Client: One loop histidine on my target meets two helices of my minibinder. The target is an M24 family metallopeptidase from a Candidatus Parcubacteria bacterium.

Target sequence: MSLPLLHELRAKKSKRELEAIRRSGNITAETFSEVVRSLRPGITEAGLAQNISRIMERRGAEALAFSTIVAFGTNTANIHHSPTEKKLGRSSIVMLDFGAVVGGYSSDMTRTLCFGTPDKKFILWYKRVLAAQKRALGKVREGARGEAVDRAARNYLAQFPGGRSFPHGTGHGVGLAIHEWPYLRKKSKDVLRARMAVTVEPGTYFKGWGGIRIEDTVLVKKSGSEVLTNAPKSLEEIVIP

Starting binder, 75 residues: MREITREEIYAVFEYYERQGDFYSERRFLESVQSQLRALLYESNGKLYEISLEELKRIYEEYKREMRRRRGGRGR

Folding the sequences together gives this model.
Amino acid sequence: MSLPLLHELRAKKSKRELEAIRRSGNITAETFSEVVRSLRPGITEAGLAQNISRIMERRGAEALAFSTIVAFGTNTANIHHSPTEKKLGRSSIVMLDFGAVVGGYSSDMTRTLCFGTPDKKFILWYKRVLAAQKRALGKVREGARGEAVDRAARNYLAQFPGGRSFPHGTGHGVGLAIHEWPYLRKKSKDVLRARMAVTVEPGTYFKGWGGIRIEDTVLVKKSGSEVLTNAPKSLEEIVIP
Amino acid sequence: MREITREEIYAVFEYYERQGDFYSERRFLESVQSQLRALLYESNGKLYEISLEELKRIYEEYKREMRRRRGGRGR
């Protein structure tokens, strides 16, 4: 069977496959809630990434779906960031991007939070990125084109000065592999179908200050979507005193 | 137990190169890794654990092979 045929066969999930992705998403979301309680000044990006892995394994993850991103402060502006020995200060943006593998199936989640006191720029752009994600989520349904989902987030952010700093697609399919068809990006003619699992992950990034990305894995439904990575993401919930 | 062939690894490299939407070689190789994991999981019921270091070595081999094939064309 050629690889192009495999992507179409794997995109729509059976009930059993969706149960595995749901379990993966639950572990990922629960890991976020637990690891956030361990945040304190002095913890390193690398140390926090190790804690995420340990918590996911204890909660039943069979593997990491991909290399965990932990970024503090200005490092959050680098979408390719790998965890370093940088220590968490008393006030910092924190970006966590990780996912579990359960039953062979992946999930993918990013949360951006503020440890300590957020500045005005964080509050403003957090609200904007969250609104962009909600707009993109509102387009996720049977029959939607990948480009339409991407445009919903991208065009919203582009109306603000600096909001064009969104250098990646809005999402992609998830399953046995972390990156699968369909792709939710500029010019994508890929068509969403019920029982597909996809990510929705708009972000904006400002070199020298930081970045914000908010991502969920969602199940495509006939008339909408279901979030599978139900971790806190309201502004009030992600400011960690 | 089924093992992944070098030909299959090359086919996965070609697939993801055609997508053209990866932001770094690391992200590209991570996608390849997860796809190989998926292929063997369907066959064996067991997670395949090829390292990113090994995939990078195979990817360098692949790139040399593709350059060799292109360099031979048009003669």
């Amino acid at each position: 069977m050629s690889l192009p045929l495999l992507h179409e066969l794997r995109a729509k999930k059976s009930k059993r496959e969706l149960e595995a992705i749901r379990r993966s998403g639950n572990i990922t979301a629960e890991t976020f809630s637990e690891v956030v309680r361990s945040l304190r000044p002095g913890i390193t990006e690398a140390g926090l990434a190790q804690n995420i892995s340990r918590i996911m394994e204890r909660r039943g993850a069979e593997a990491l779906a991909f290399s965990t991103i932990v970024a503090f402060g200005t490092n959050t502006a680098n979408i390719h960031h790998s965890p370093t020995e940088k220590k968490l200060g008393r006030s910092s943006i924190v970006m966590l991007d990780f996912g579990a593998v359960v039953g062979g199936y992946s999930s993918d989640m990013t949360r951006t939070l503020c440890f300590g006191t957020p500045d005005k720029k964080f509050i403003l752009w957090y609200k904007r990125v969250l609104a962009a994600q909600k707009r993109a989520l509102g387009k996720v349904r049977e029959g939607a084109r990948g480009e339409a989902v991407d445009r919903a987030a991208r065009n919203y952010l582009a109306q603000f000065p600096g909001g064009r700093s969104f250098p990646h697609g809005t999402g992609h399919g998830v399953g046995l592999a972390i990156h699968e068809w369909p792709y939710l990006r500029k010019k994508s003619k890929d068509v969403l179908r019920a029982r597909m699992a996809v990510t929705v992950e708009p972000g904006t990034y400002f070199k020298g200050w930081g970045g914000i990305r908010i991502e969920d894995t969602v199940l495509v439904k006939k008339s909408g979507s279901e979030v599978l990575t139900n971790a806190p993401k309201s502004l009030e919930e992600i400011v960690i005193p | 137990m089924r093992e992944i062939t070098r030909e299959e690894i090359y086919a996965v490299f070609e697939y993801y190169e055609r997508q053209g939407d990866f932001y770094s070689e690391r992200r590209f190789l991570e996608s390849v890794q997860s796809q190989l994991r998926a292929l063997l999981y369907e066959s064996n019921g067991k997670l395949y654990e090829i390292s990113l270091e090994e995939l990078k070595r195979i990817y360098e081999e692949y790139k040399r092979e593709m350059r060799r094939r292109r360099g031979g064309r048009g003669r």

Consultant: That is the target's His179, which hydrogen-bonds with binder Tyr16 and Ser31. Every structure and effect here is computed, not measured.

Client: Each round changes the incumbent, the best binder so far. With p.Tyr23Glu, is binding tightened or loosened?

Consultant: Loosened, the prediction says. Binder loop residue Tyr23 rests against target Ile79, His80, Pro167 and His168. With glutamate the binder cannot be placed reliably, so a charge seems a poor substitute for the ring.

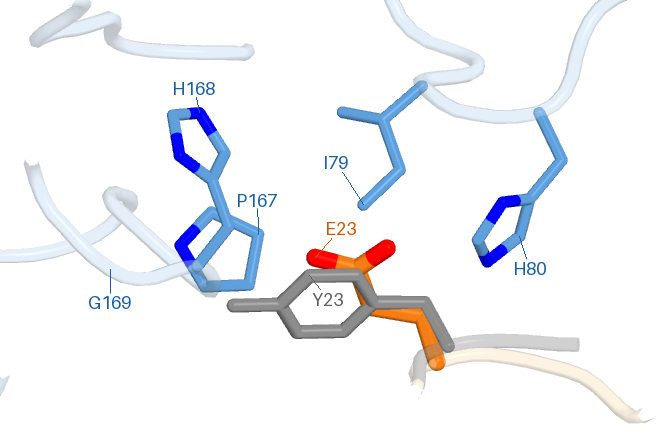
This view of p.Tyr23Glu shows the old side chain in gray, the new in orange, and target residues including Ile79, His80, Pro167 and His168 in blue. Each close-up shows one of several predicted models, with close polar atoms joined by dashes; the text counts only contacts that most of the models share.

Client: Does p.Tyr23Ala make the binder stick better?

Consultant: No, predicted binding is worse, again without a dependable pose. Alanine adds no charge, which suggests that losing the ring is itself costly.

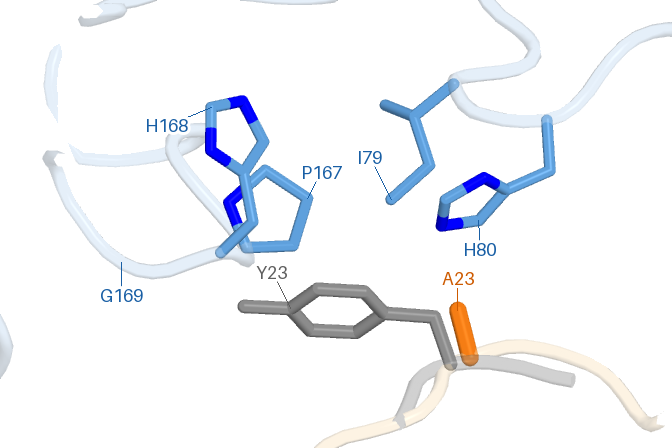
The p.Tyr23Ala change appears beside target Ile79, His80, Pro167 and His168.

Client: Is p.Arg37Glu worth synthesizing for tighter binding?

Consultant: No, it is expected to bind worse. Arg37, on the binder's second helix, only grazes target Leu64, Ala65 and Val101. Negative charge may be unwelcome there, but the variant's placement is too uncertain to show why.

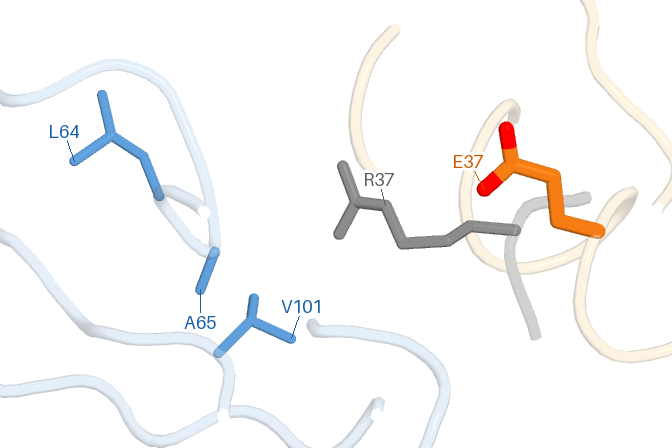
Target Leu64, Ala65 and Val101 are drawn with p.Arg37Glu.

Client: Does p.Gln35Glu tighten or loosen binding?

Consultant: It tightens predicted binding greatly and gives a new incumbent. Gln35, on the binder's second helix, hydrogen-bonds to target Arg10. Glutamate makes that a salt bridge, and also touches and hydrogen-bonds to target His7. Adding a complementary charge while keeping the shape probably explains the gain.

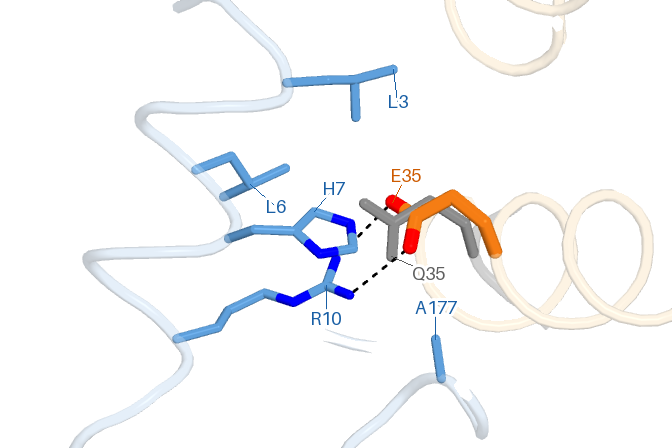
Here p.Gln35Glu is shown with target Leu3, His7 and Arg10.

Client: Would p.Phe22Trp/p.Leu39Asn improve the grip?

Consultant: No, modelled binding worsens. In the binder's loop, tryptophan keeps phenylalanine's contact with target His179 and adds Tyr183. Binder Leu39 skims target Leu6 and Arg10, whereas asparagine meets Leu3. Elsewhere, contacts with target Leu3, Leu176 and Ala177 are lost, and neither change can be blamed alone.

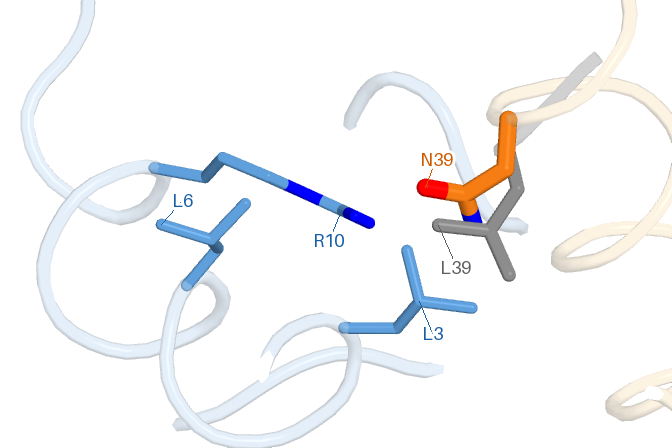
The p.Leu39Asn change is drawn with target Leu3, Leu6 and Arg10.

Client: Is p.Tyr23Phe/p.Ser31Thr worth making?

Consultant: No, it is predicted to bind worse. The binder's ring stays against target Ile79 and His168, leaving Pro167 and leaning on His80 and Arg213. Binder Thr31 touches target Ile178 and His179 but lacks serine's hydrogen bond to His179, a possible cost that this pairing cannot isolate.

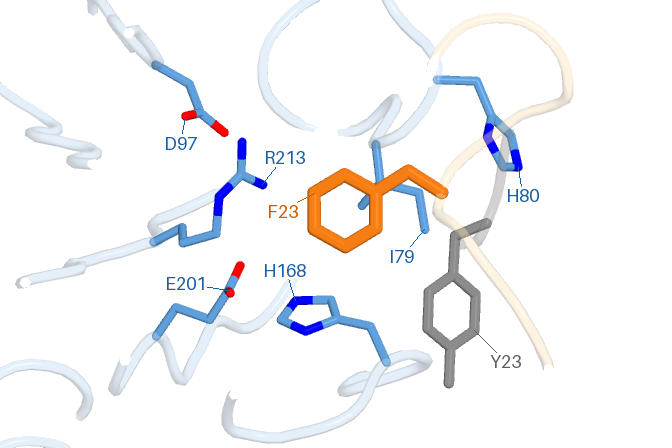
With the old binder laid onto the new pose, p.Tyr23Phe appears among target Ile79, His80, His168 and Arg213.

Client: Tighter or looser with p.Ala11Asp/p.Tyr16Ser?

Consultant: Looser, by the prediction. Both lie on the binder's first helix, where position 11 hardly reaches target Leu3 either way. Binder Tyr16 lies against target His179 and hydrogen-bonds to its backbone, while serine makes no lasting contact. That may be the cost, though the changes come together.

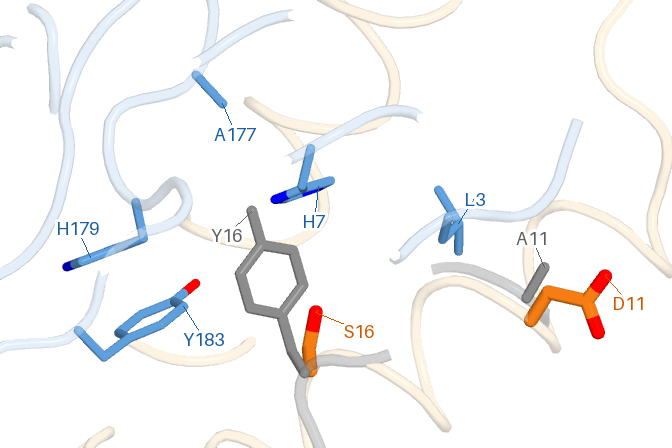
Target Leu3, His7, His179 and Tyr183 accompany p.Ala11Asp/p.Tyr16Ser.

Client: Does p.Gln19Met help the binder stick?

Consultant: No, computed binding stays roughly level, so the incumbent stands. On the binder's first helix, methionine keeps the contact with target Tyr183 and the backbone hydrogen bond to Arg185. Glutamine's additional bond to that arginine appears dispensable.

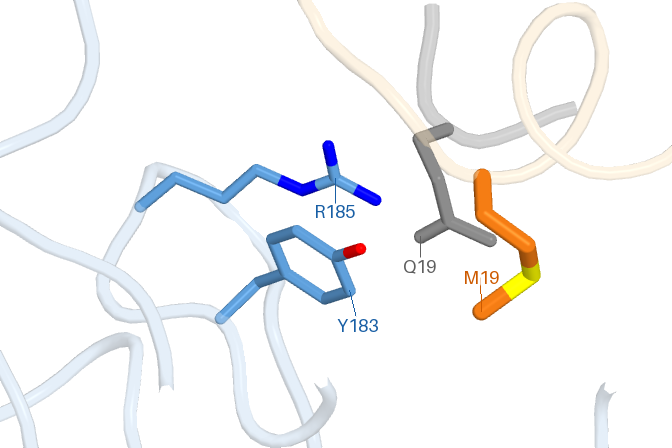
The p.Gln19Met change sits beside target Tyr183 and Arg185.

Client: Should I synthesize p.Arg26Gln/p.Arg37Lys?

Consultant: Probably not, as predicted binding looks unchanged. Binder position 26 switches its hydrogen bond from target Ser82 to Ser67. The incumbent's Arg37 bonds to target Ser106 and the Ala65 backbone, while lysine holds neither. It does keep the positive charge, which may be why it is tolerated where glutamate is not.

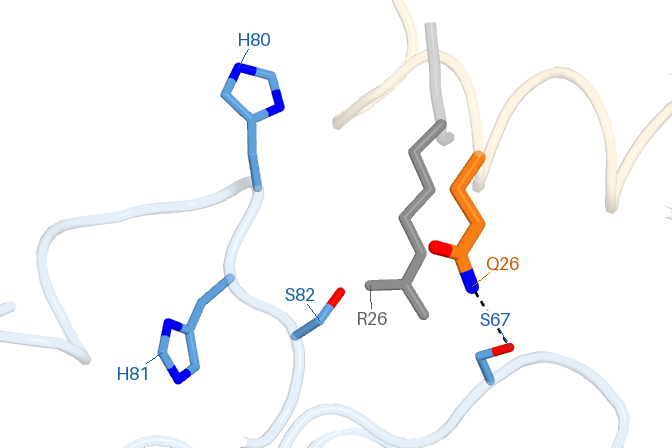
Here p.Arg26Gln appears with target Ser67, His80 and Ser82.

Client: Which way does p.Tyr16Thr move binding?

Consultant: Toward looser, as modelled. Threonine loses tyrosine's hold on target His179, and binder Val12 and Gln19 slip off target Leu3 and Tyr183. New contacts with target Ser67 and Leu3 do not compensate. Like serine, threonine is presumably too short to stand in for tyrosine.

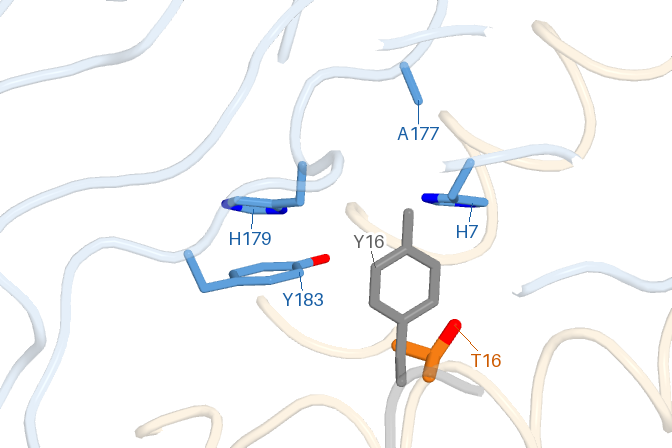
Target His7, Ala177, His179 and Tyr183 frame p.Tyr16Thr.

Client: Does the binder hold better with p.Arg27Thr?

Consultant: No, expected binding is about the same. Arg27, on the binder's second helix, sits near the like charge of target Arg213. Threonine removes that pairing and hydrogen-bonds to target His80, with no evident net benefit, so arginine stays.

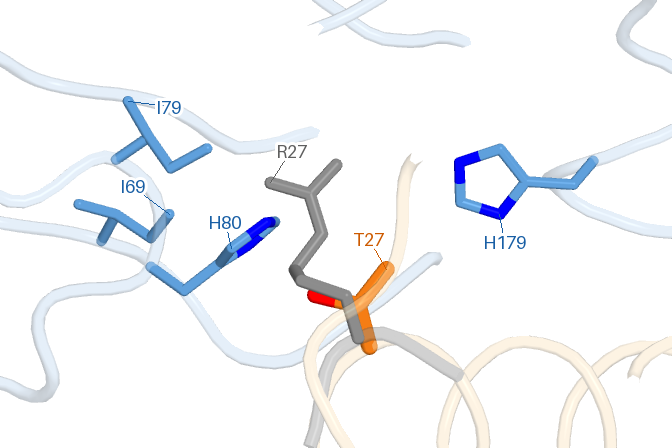
The p.Arg27Thr change is shown with target Ile69, Ile79, His80 and His179.

Client: Would p.Glu42Leu be worth synthesizing?

Consultant: Likely yes: predicted binding improves, and this becomes the incumbent. Both side chains reach from the binder's second helix to target Leu176, but leucine is plausibly the better partner for that nonpolar surface. Binder Arg27 also gains contact with target His80, while binder Tyr41 eases off target Gly103.

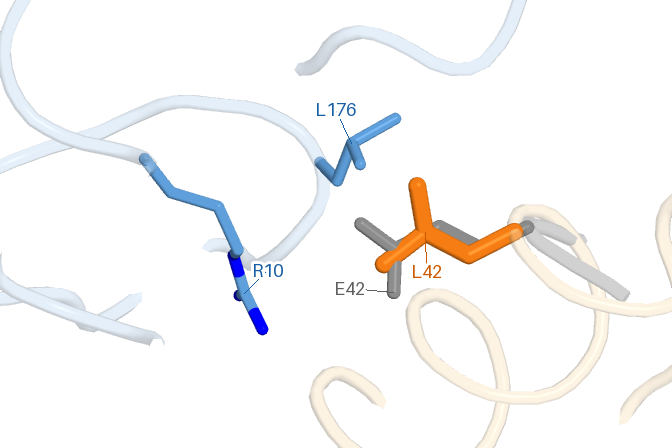
Target Arg10 and Leu176 are drawn beside p.Glu42Leu.

Client: With p.Asp21Gln/p.Glu35Asn, is binding tightened or loosened?

Consultant: Greatly loosened in the prediction, with no trustworthy pose. The incumbent's loop residue Asp21 only brushes target Arg185, whereas its Glu35 engages target His7 and Arg10. Shorter, neutral asparagine cannot form the salt bridge, a plausible cause, although the other change may contribute.

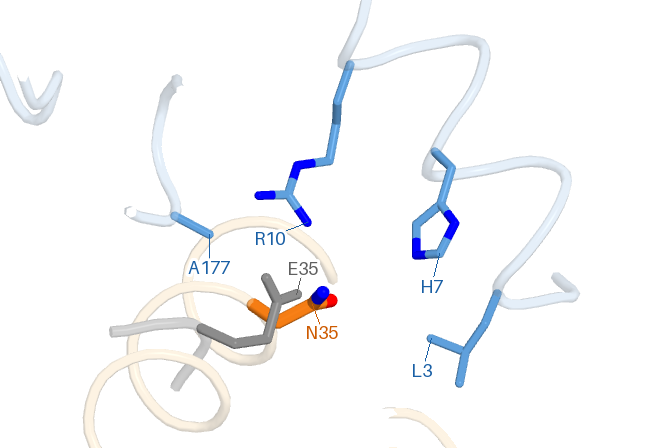
Here p.Glu35Asn appears with target Leu3, His7 and Arg10.

Client: In your view, does p.Ser34Leu make it stick better?

Consultant: No, computed binding is far worse. Ser34, on the binder's second helix, nestles against target Ala177 and Ile178 and hydrogen-bonds to the latter's backbone. Leucine adds contact with target Ala65 but loses that bond. Contacts shift as far away as the binder's loop, suggesting that the bulk disturbs the fit.

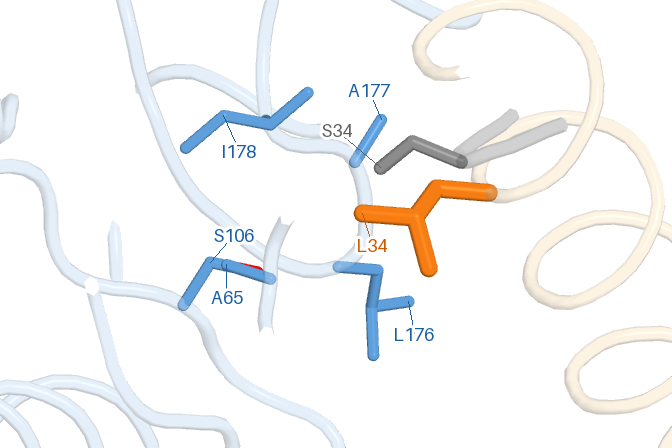
The p.Ser34Leu change is seen among target Ala65, Ala177 and Ile178.

Client: Is p.Phe22Gln/p.Ser43Ala a candidate for synthesis?

Consultant: Yes, it is predicted to bind better, and both changes join the incumbent. The contacts do not explain it. Binder loop position 22 grazes target His179 either way, binder helix position 43 has no stable target partner, and binder Ser31 loses some packing against His179.

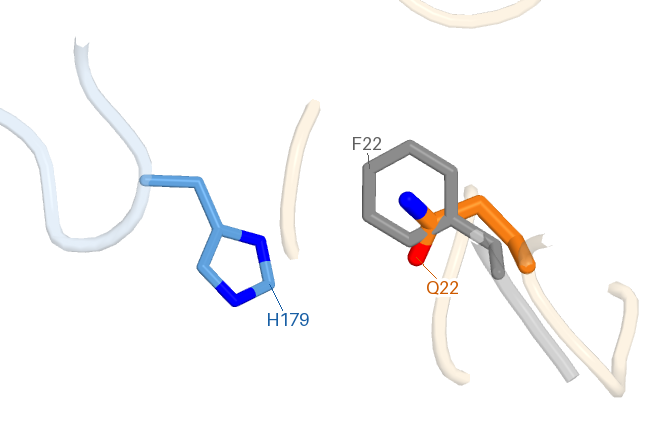
Target His179 is shown beside p.Phe22Gln.

Client: Does p.Leu47Phe tighten or loosen the hold?

Consultant: It loosens the modelled hold. Binder loop residue Leu47 lies against target Glu62 and Val101, while phenylalanine meets Ala63 instead. The larger, flat ring may not fit where leucine does.

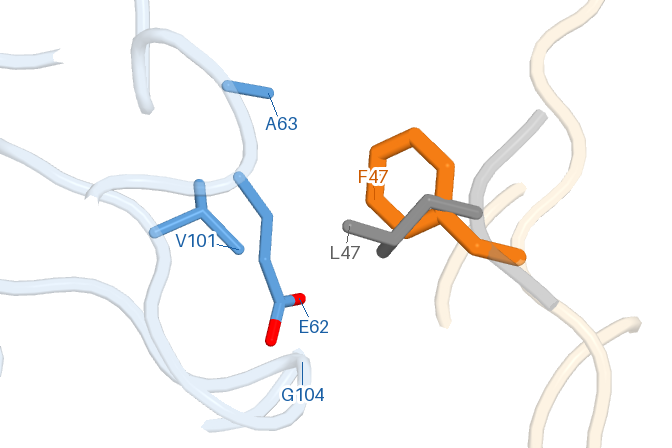
Here p.Leu47Phe is drawn with target Glu62, Ala63 and Val101.

Client: Does p.Tyr23Phe alone improve binding?

Consultant: No, predicted binding stays about where it is, and tyrosine is retained. Phenylalanine still touches target Ile79, His80 and Pro167, but loses His168 and the hydrogen bond to Pro167's backbone. The ring seems to matter more than the hydroxyl. That casts suspicion on p.Ser31Thr in the earlier pair, though the incumbent has since changed.

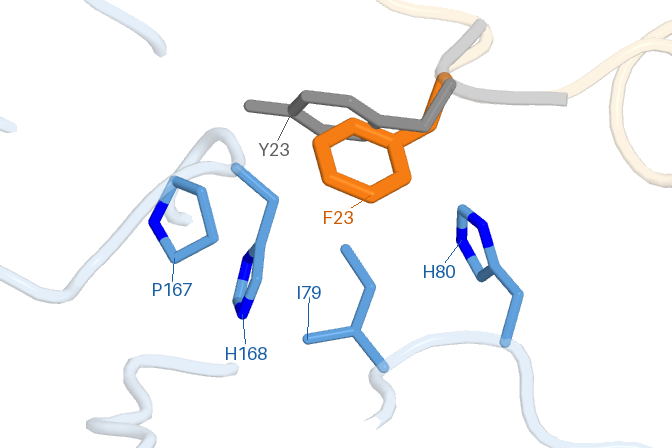
Target Ile79, His80, Pro167 and His168 surround p.Tyr23Phe.

Client: Which design comes out best overall?

Consultant: The one carrying p.Phe22Gln/p.Gln35Glu/p.Glu42Leu/p.Ser43Ala. Its predicted binding is far better than the starting design's, and its interface is modelled with confidence.

Its sequence is: MREITREEIYAVFEYYERQGDQYSERRFLESVQSELRALLYLANGKLYEISLEELKRIYEEYKREMRRRRGGRGR

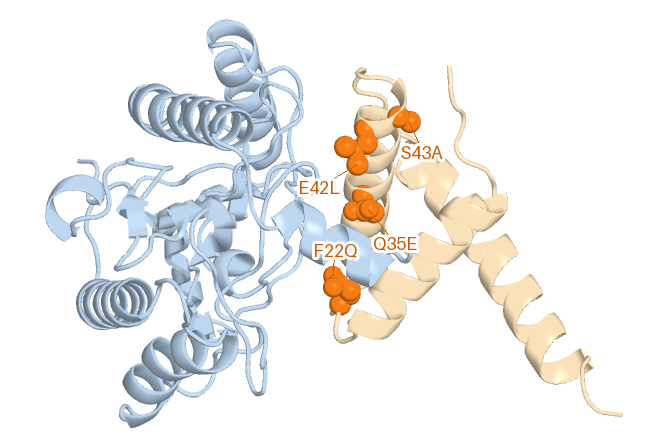
The whole complex shows the target in pale blue and the binder in pale orange, with side chains that differ from the start as orange spheres.

Client: So what does this target want from a binder?

Consultant: The predictions favor glutamate at binder position 35, facing target His7 and Arg10, and a small hydrogen-bonding serine at 34, against the target's Ile178 backbone. They also favor an aromatic ring at 23 by target Ile79, His80 and Pro167, tyrosine at 16 reaching target His179, and perhaps serine at 31. Leucine suits both 42, on target Leu176, and 47, by target Glu62 and Val101. Binder Gln22 and Ala43 help as a pair, for unclear reasons, while positions 19, 26 and 27 look more tolerant.

They argue against removing the ring at binder position 16 or 23, adding bulk at 34 or 47, placing an acid at 37 and, probably, giving up the charge at 35.